# Designing a minibinder for a Rad60/SUMO-like protein

The target is a Rad60/SUMO-like domain-containing protein from Paramecium primaurelia.

Target sequence: MFQSNLKTIIILPLNHNMMVELQSTTTVFELFESIKIHFKFEGSFKQWTCYSVSRQKWLNISEEIGNYQDEIFNVHIKSDLESQNEKIEDINIQIDIKDSGIIRKFQTIFKSNDVIQSVAQATLSYCQLSDQQDVAAVDLFIFGQPYNDKIKRFKSFSDLQIKNNTTIEARIRWIGG

Starting binder sequence: SRLIIIQYDDNGNKYRIIFYRRKKYDYDLGRPYYRYRVVYYRQNDDDPDRYDYLFTQYVDLYQ

Modelled complex:
């Protein structure tokens, strides 16, 4: 009789926690494919790592992670390039919010390795809309170009070469109205 | 095989995303691939035991 095992996966560098229910034979490879599909990450997961927090052990891609008992795992999302030799730094971003003809502006600080989706989250928080994410979406524009698909949203400020004091436009789009 | 992602959004809504994987072979390309059928559910606001279907996505990943 196979028992379902609930695992906590911490997606780095996003610091996003999710729980997964795995079969005992589920491999790290299958987990990575599922994460890639779910978050729409581009490229291969050749550079991704999986680390068991409780066992302090790196898992290779063929290991049956589903055979581990209730554990916490860090999955670190990395580009196909072995190293991006860029320093993590603070980036001040001005967010210009457009919401049904209303314009609001605020500035906040991100780390250079934060993903662009972080801007949408900051916008919702600033507008006190974090509890309305099912009916309010945030469309992002950087230098007039849309960054609205999930693949673009999971690129970092560093990946996009977005510099300190850049302005990003955030448009609130109400769903179902 | 089956893998389930359980995820909460910032508002506390609980989602279940079920990944059904089948190994396939593409005879035209001579390559194996995995076909994923990914089914999305959200926990009902009024009944915590009920999950509402949202949508299904198909993804093929070539090896």
């Amino acid at each position: 009789m196979f028992q379902s095992n609930l695992k906590t996966i911490i997606i780095l560098p996003l610091n996003h926690n999710m729980m997964v229910e795995l079969q005992s034979t589920t491999t790290v490879f299958e987990l990575f494919e599922s994460i890639k599909i779910h978050f729409k990450f581009e490229g291969s997961f050749k550079q991704w790592t999986c680390y068991s927090v409780s066992r302090q052990k790196w898992l290779n891609i063929s290991e049956e992670i589903g055979n581990y008992q209730d554990e916490i795992f860090n999955v670190h999302i990395k580009s196909d390039l072995e190293s991006q030799n860029e320093k993590i730094e603070d980036i001040n971003i001005q967010i210009d919010i457009k919401d049904s003809g209303i314009i609001r502006k605020f500035q906040t600080i991100f780390k250079s390795n934060d993903v662009i989706q972080s801007v949408a989250q900051a916008t919702l928080s600033y507008c006190q809309l974090s509890d309305q994410q099912d009916v309010a979406a945030v469309d992002l524009f950087i230098f007039g170009q849309p960054y609205n698909d999930k693949i673009k949203r999971f690129k970092s400020f560093s990946d996009l070469q977005i510099k300190n004091n850049t302005t990003i436009e955030a448009r609130i789009r109400w769903i179902g109205g | 095989s089956r893998l389930i992602i359980i995820q909460y959004d910032d508002n506390g809504n609980k989602y279940r995303i079920i990944f059904y994987r089948r190994k396939k072979y593409d005879y035209d390309l001579g390559r194996p691939y995995y076909r994923y059928r990914v089914v999305y559910y959200r926990q009902n606001d009024d009944d915590p035991d009920r999950y509402d279907y949202l949508f299904t996505q198909y993804v093929d990943l070539y090896q």

All structures and binding effects described here are computed, and none comes from a laboratory measurement.

## The binder's first and third strands

Problem: What happens with Ile5Ser/Ile6Thr/Asp10Tyr, which changes two residues in the binder's first strand and one in a loop?

Solution: The mutant is predicted to diminish binding greatly, so the starting design remains the running best. Originally, Ile5 rests against target Met18 and His38, Ile6 pairs with target Met19, and Asp10 has no lasting contact. The mutant cannot be placed reliably, perhaps because small polar side chains strip away a needed hydrophobic surface.

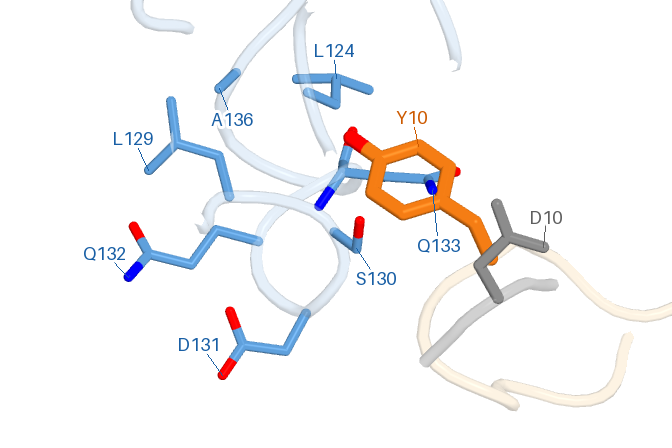
Asp10Tyr, overlaid on the starting pose, is shown with target Leu124, Leu129 and Asp131 (old side chain gray, new orange, target residues blue). Throughout, dashed lines are the polar contacts of just the one model drawn; the text follows the consensus of the predictions, so the two can differ.

Problem: How does Tyr34Phe/Tyr36His/Arg50Val, in the third strand and a loop, compare?

Solution: It is predicted to boost binding and becomes the running best. Like the tyrosine before it, His36 hydrogen-bonds to target Glu33 and touches target Ile37. Phe34 gives up packing against target Phe29, and position 50 stays out of contact. Binder Ile6 gains contact with target Glu21, while binder Gln63 loses a hydrogen bond. These shifts do not clearly explain the gain.

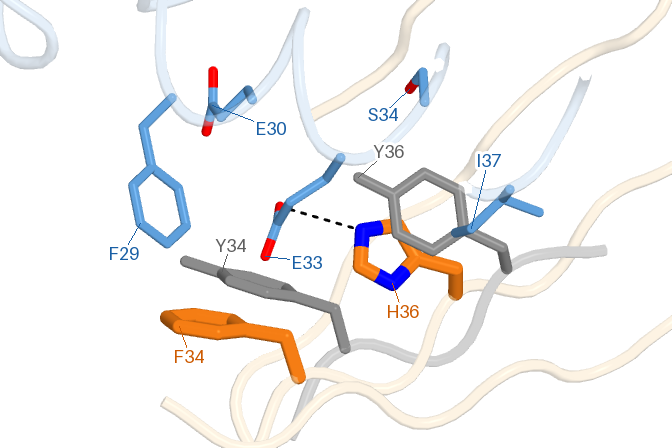
Tyr34Phe and Tyr36His are shown with target Phe29, Glu33 and Ile37.

Problem: What does Ser1Gly/Gln7Asp do in the first strand?

Solution: A large boost in binding is predicted, and both substitutions carry forward. Gln7 hydrogen-bonds to target His38, whereas Asp7 bonds to both target His16 and His38 and nestles against them and target Met18. A short carboxylate plausibly suits this pair of hydrogen-bond donors. Gly1 loses serine's bond to target Glu30, making Asp7 the likelier contributor, although neither change is tested alone.

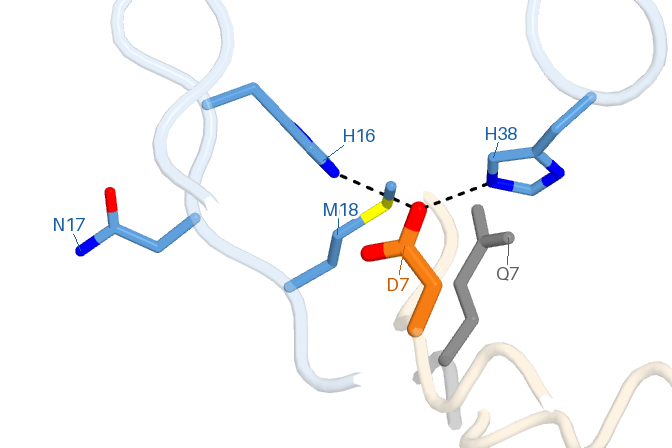
Gln7Asp is shown with target His16, Met18 and His38.

## The paired strands and the acidic side of the target helix

Problem: What follows from Ile4Asn/Ile6Val/Arg21Thr, spanning the first two strands?

Solution: This combination is predicted to diminish binding sharply and is dropped. The backbone hydrogen bonds to target Met19 and Glu21 survive, but Val6 loses isoleucine's packing against both, and Asn4 trades packing on target Glu21 for a hydrogen bond. Thr21 loses arginine's salt bridges to target Glu30 and Glu33. Backbone pairing apparently needs support from side chains.

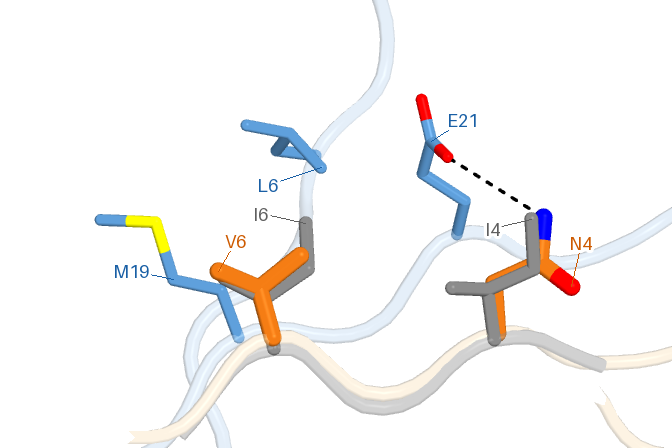
Ile4Asn and Ile6Val are shown with target Leu6, Met19 and Glu21.

Problem: How does Arg21Asn/Val59Phe, in the second and fourth strands, fare?

Solution: It is predicted to diminish binding, and the running best stands. Phe59 lies against target Ile37 just as valine does. Asn21 only grazes target Glu30, probably being too short to replace an arginine that spans target Glu30 and Glu33.

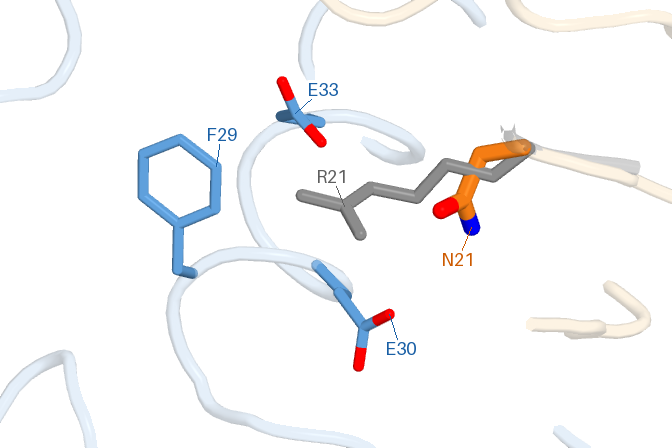
Arg21Asn is shown with target Phe29, Glu30 and Glu33.

Problem: What is the effect of Leu3Ile/Arg16Lys in the first two strands?

Solution: Predicted binding is about the same, and neither substitution is kept. Ile3 retains leucine's contacts with target Leu22 and Ser34, exchanging target Leu31 for Thr26 and Glu30. Lys16 loses the salt bridge to target Glu21, but binder Arg2 forms one instead, which may compensate.

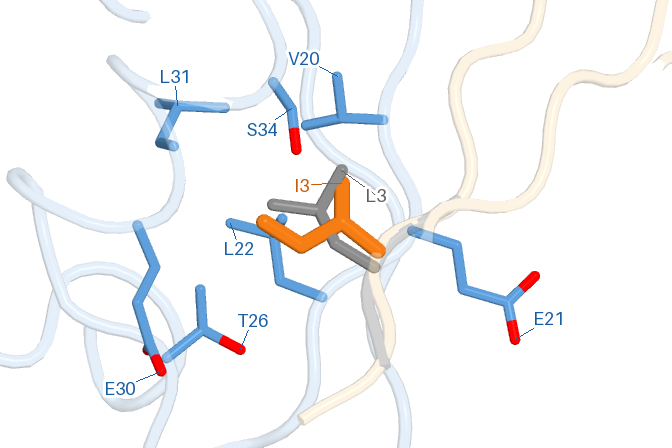
Leu3Ile is shown with target Leu22, Thr26, Glu30, Leu31 and Ser34.

Problem: Where does Phe19His/Tyr20Asp, in the second strand, leave the design?

Solution: Modelled binding hardly moves, so the running best stays. His19 preserves phenylalanine's packing against target Ser34 and Ile37 and adds a hydrogen bond to that serine. Either flat ring seems to suit this stretch of helix. Neither residue at binder position 20 engages the target steadily.

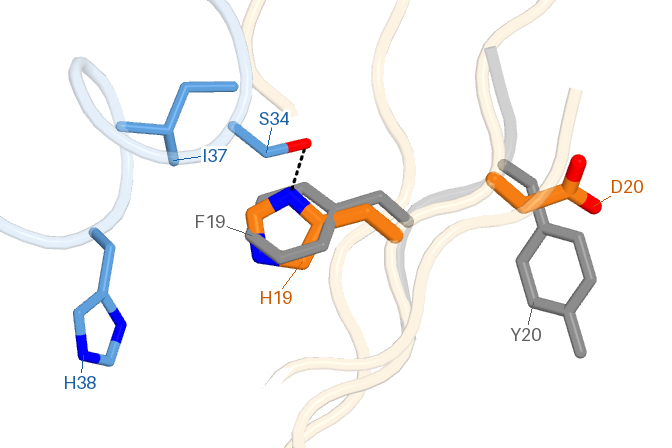
Phe19His and Tyr20Asp are shown with target Ser34, Ile37 and His38.

Problem: What about Arg2Ile/Leu3Val, near the start of the first strand?

Solution: Binding is predicted to be essentially unchanged, and the mutant is set aside. Val3 reaches the same target residues as leucine: Leu22, Leu31 and Ser34. Where Arg2 only brushes the surface, Ile2 makes backbone hydrogen bonds to target Gln23 and Thr26. Extra bonds in a model need not mean a better design.

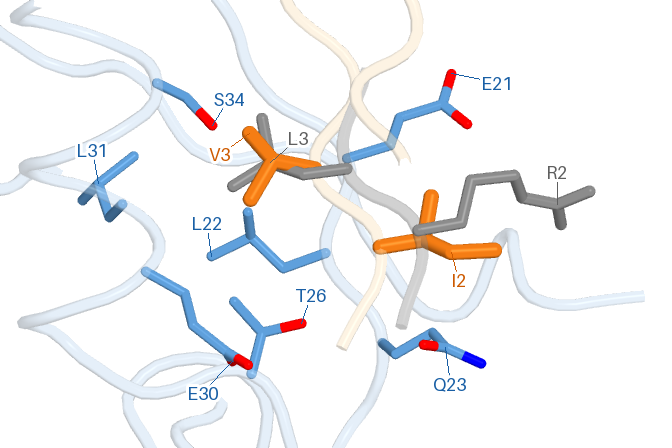
Arg2Ile and Leu3Val are shown with target Leu22, Gln23, Thr26 and Leu31.

## The binder's sheet across the target helix

Problem: What does Arg21Tyr/Phe34Thr do in the second and third strands?

Solution: The pair is predicted to boost binding and joins the running best. Arginine's salt bridges disappear, but Tyr21 lies against target Glu30 and hydrogen-bonds to it. Thr34 does likewise with target Glu33, which phenylalanine only skims. Binder Lys23 gains a salt bridge to target Glu30 and binder Gln63 meets target Phe29, although binder His36 loses its hydrogen bond. Giving each glutamate its own partners may work better than sharing one arginine.

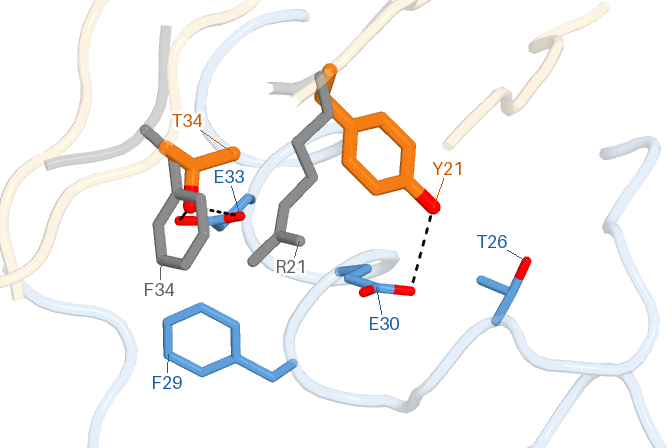
Arg21Tyr and Phe34Thr are shown with target Phe29, Glu30 and Glu33.

Problem: How does the design respond to Phe19Ala/Leu61Tyr, in the second and fourth strands?

Solution: The substitutions are predicted to diminish binding greatly and are discarded. Ala19 scarcely reaches target Ser34. Tyr61 keeps leucine's contacts with target Glu33 and Lys36 and adds target Phe29 and Phe45. Both positions, however, let go of target Ile37, suggesting that new contacts nearby cannot make up for poorer coverage of this hydrophobic residue.

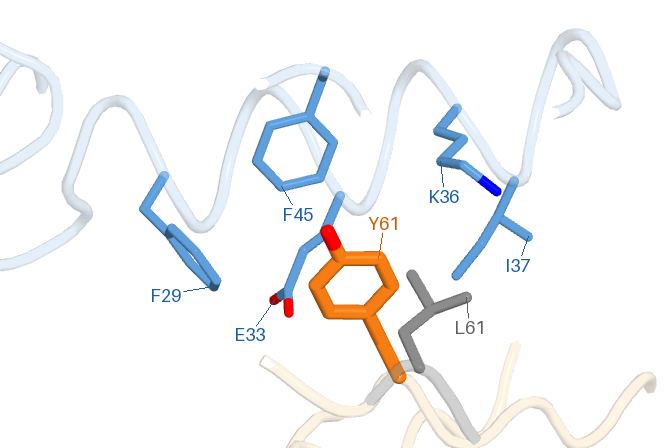
Leu61Tyr is shown with target Phe29, Lys36, Ile37 and Phe45.

## The target's histidine pair

Problem: What comes of Asp7Glu/Tyr21Asn/Tyr40Lys, spread over the first three strands?

Solution: This mutant is predicted to diminish binding and is not kept. Glu7 holds the hydrogen bond to target His38 but loses target His16 and Met18, hinting that length matters even when charge is conserved. Asn21 touches target Glu30 without tyrosine's hydrogen bond, and binder Lys23 loses its salt bridge. Lys40 forfeits only a glancing contact with target Ile37.

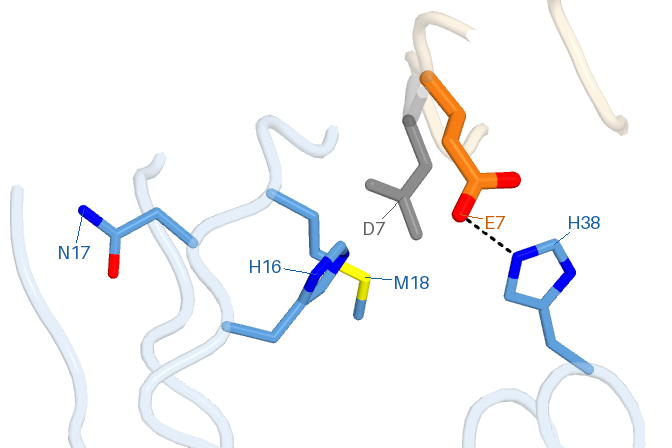
Asp7Glu is shown with target His16, Met18 and His38.

Problem: What happens when the first strand carries Ile6Ala/Asp7Gly?

Solution: Predicted binding diminishes steeply, leaving the running best in place. Ala6 keeps its backbone bond to target Met19 but no longer packs against it. Gly7, lacking a side chain, loses target His16, Met18 and His38. Binder Tyr21 also loses its hydrogen bond, so several losses probably add together.

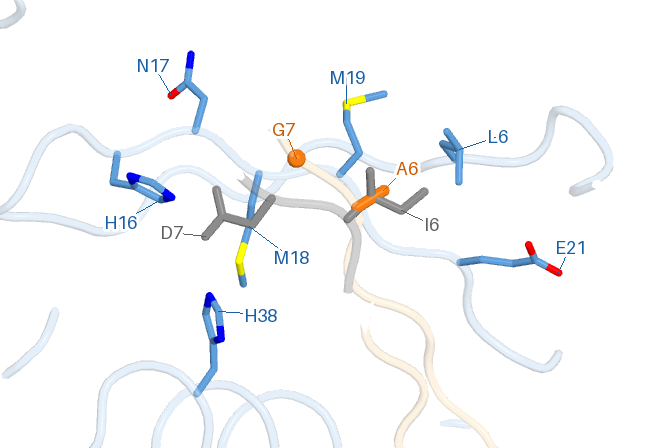
Ile6Ala and Asp7Gly are shown with target His16, Met18, Met19 and His38.

Problem: How does Asp7Thr/Phe19Lys, in the first two strands, compare?

Solution: It is predicted to diminish binding strongly and is dropped. Thr7, though polar, keeps none of aspartate's steady contacts. Lys19 hydrogen-bonds to the backbone of target Ser34 but loses target Ile37. A flexible, charged chain is probably a poor replacement for a ring here, but the two substitutions' effects cannot be separated.

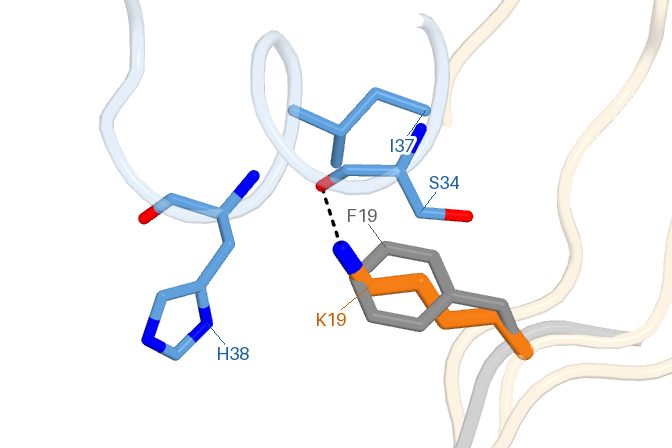
Phe19Lys is shown with target Ser34, Ile37 and His38.

## The target's Gln23 loop and nearby glutamates

Problem: What results from Gly1Ser/Arg2Ser/Arg16Lys, at the amino terminus and in the second strand?

Solution: Predicted binding holds roughly steady, and the running best is retained. Position 1 still only brushes target Gln23, and Ser2 keeps the backbone hydrogen bond to that residue. Lys16 again loses the salt bridge to target Glu21, which suggests that this bridge contributes little.

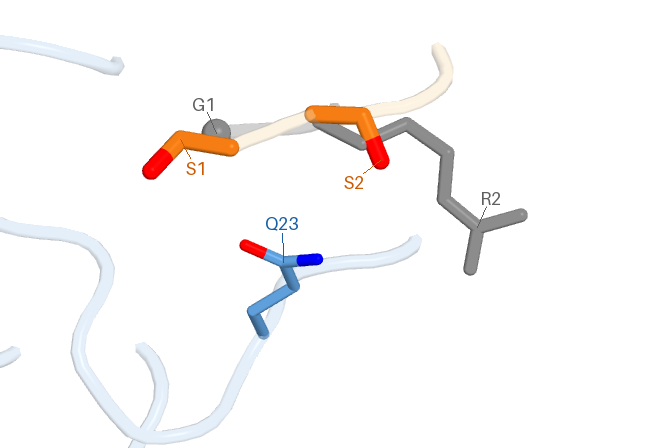
Gly1Ser and Arg2Ser are shown with target Gln23.

Problem: What does Arg2Lys/Tyr21Lys do in the first two strands?

Solution: The lysines are predicted to diminish binding and are not carried forward. Lys2 preserves the backbone bond to target Gln23. Lys21 replaces tyrosine's hydrogen bond with salt bridges to target Glu30 and Glu33, but binder Lys23 loses its own bridge and binder Thr34 loses its hold on target Glu33. The new charge may simply displace useful neighbors.

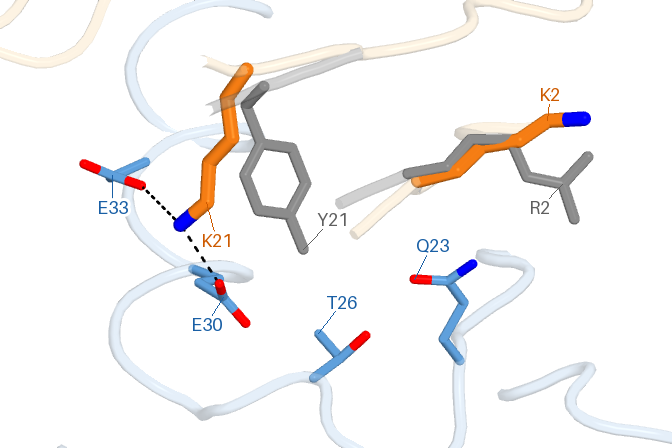
Arg2Lys and Tyr21Lys are shown with target Gln23, Glu30 and Glu33.

Problem: How does Ile4Arg/Tyr21Leu, in the same two strands, fare?

Solution: It is predicted to diminish binding, so the running best is unchanged. Arg4 keeps the backbone pairing with target Glu21, adds a salt bridge to it and reaches target Phe2. Leu21 still touches target Glu30 but has no hydroxyl to bond with it, and binder Leu3 loses target Leu31. These losses may outweigh the additions.

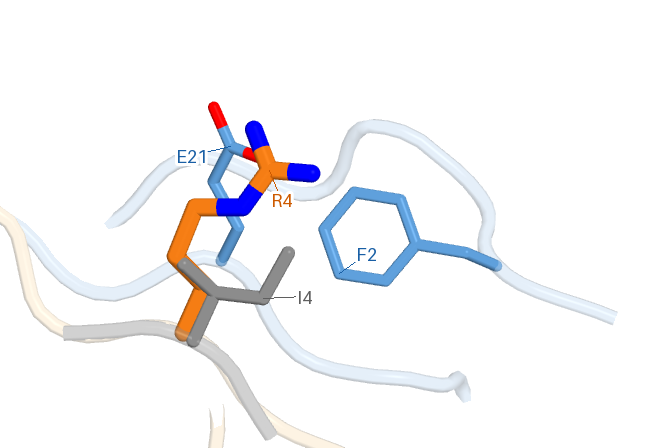
Ile4Arg is shown with target Phe2 and Glu21.

## The whole interface

The best design overall comes from the Arg21Tyr/Phe34Thr mutant. Relative to the start it carries Ser1Gly/Gln7Asp/Arg21Tyr/Tyr34Thr/Tyr36His/Arg50Val, which together are predicted to boost binding greatly.

Final binder sequence: GRLIIIDYDDNGNKYRIIFYYRKKYDYDLGRPYTRHRVVYYRQNDDDPDVYDYLFTQYVDLYQ

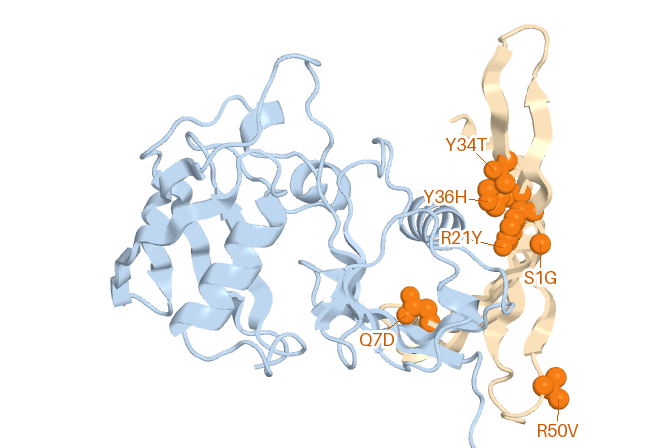
The final complex shows the target in pale blue and the binder in pale orange, with side chains that differ from the start as orange spheres.

The predictions favor a hydrophobic first strand at binder positions 3 to 6, paired with target Met19 and Glu21, followed by Asp7 to engage target His16 and His38. Against the helix, they favor a ring at binder position 19, joined by His36, Val59 and Leu61 around target Ile37. Target Glu30 and Glu33 appear best served by the hydroxyls of binder Tyr21 and Thr34, supported by binder Lys23.

Binder positions 1, 2, 16 and 20 look tolerant, and position 3 accepts leucine, isoleucine or valine. Because substitutions come in groups, advice on single positions remains an inference. Still, the predictions argue against shrinking binder Ile6, replacing Asp7, removing the ring at position 19, or trading Tyr21 for a side chain that loses its hydrogen bond or displaces its neighbors.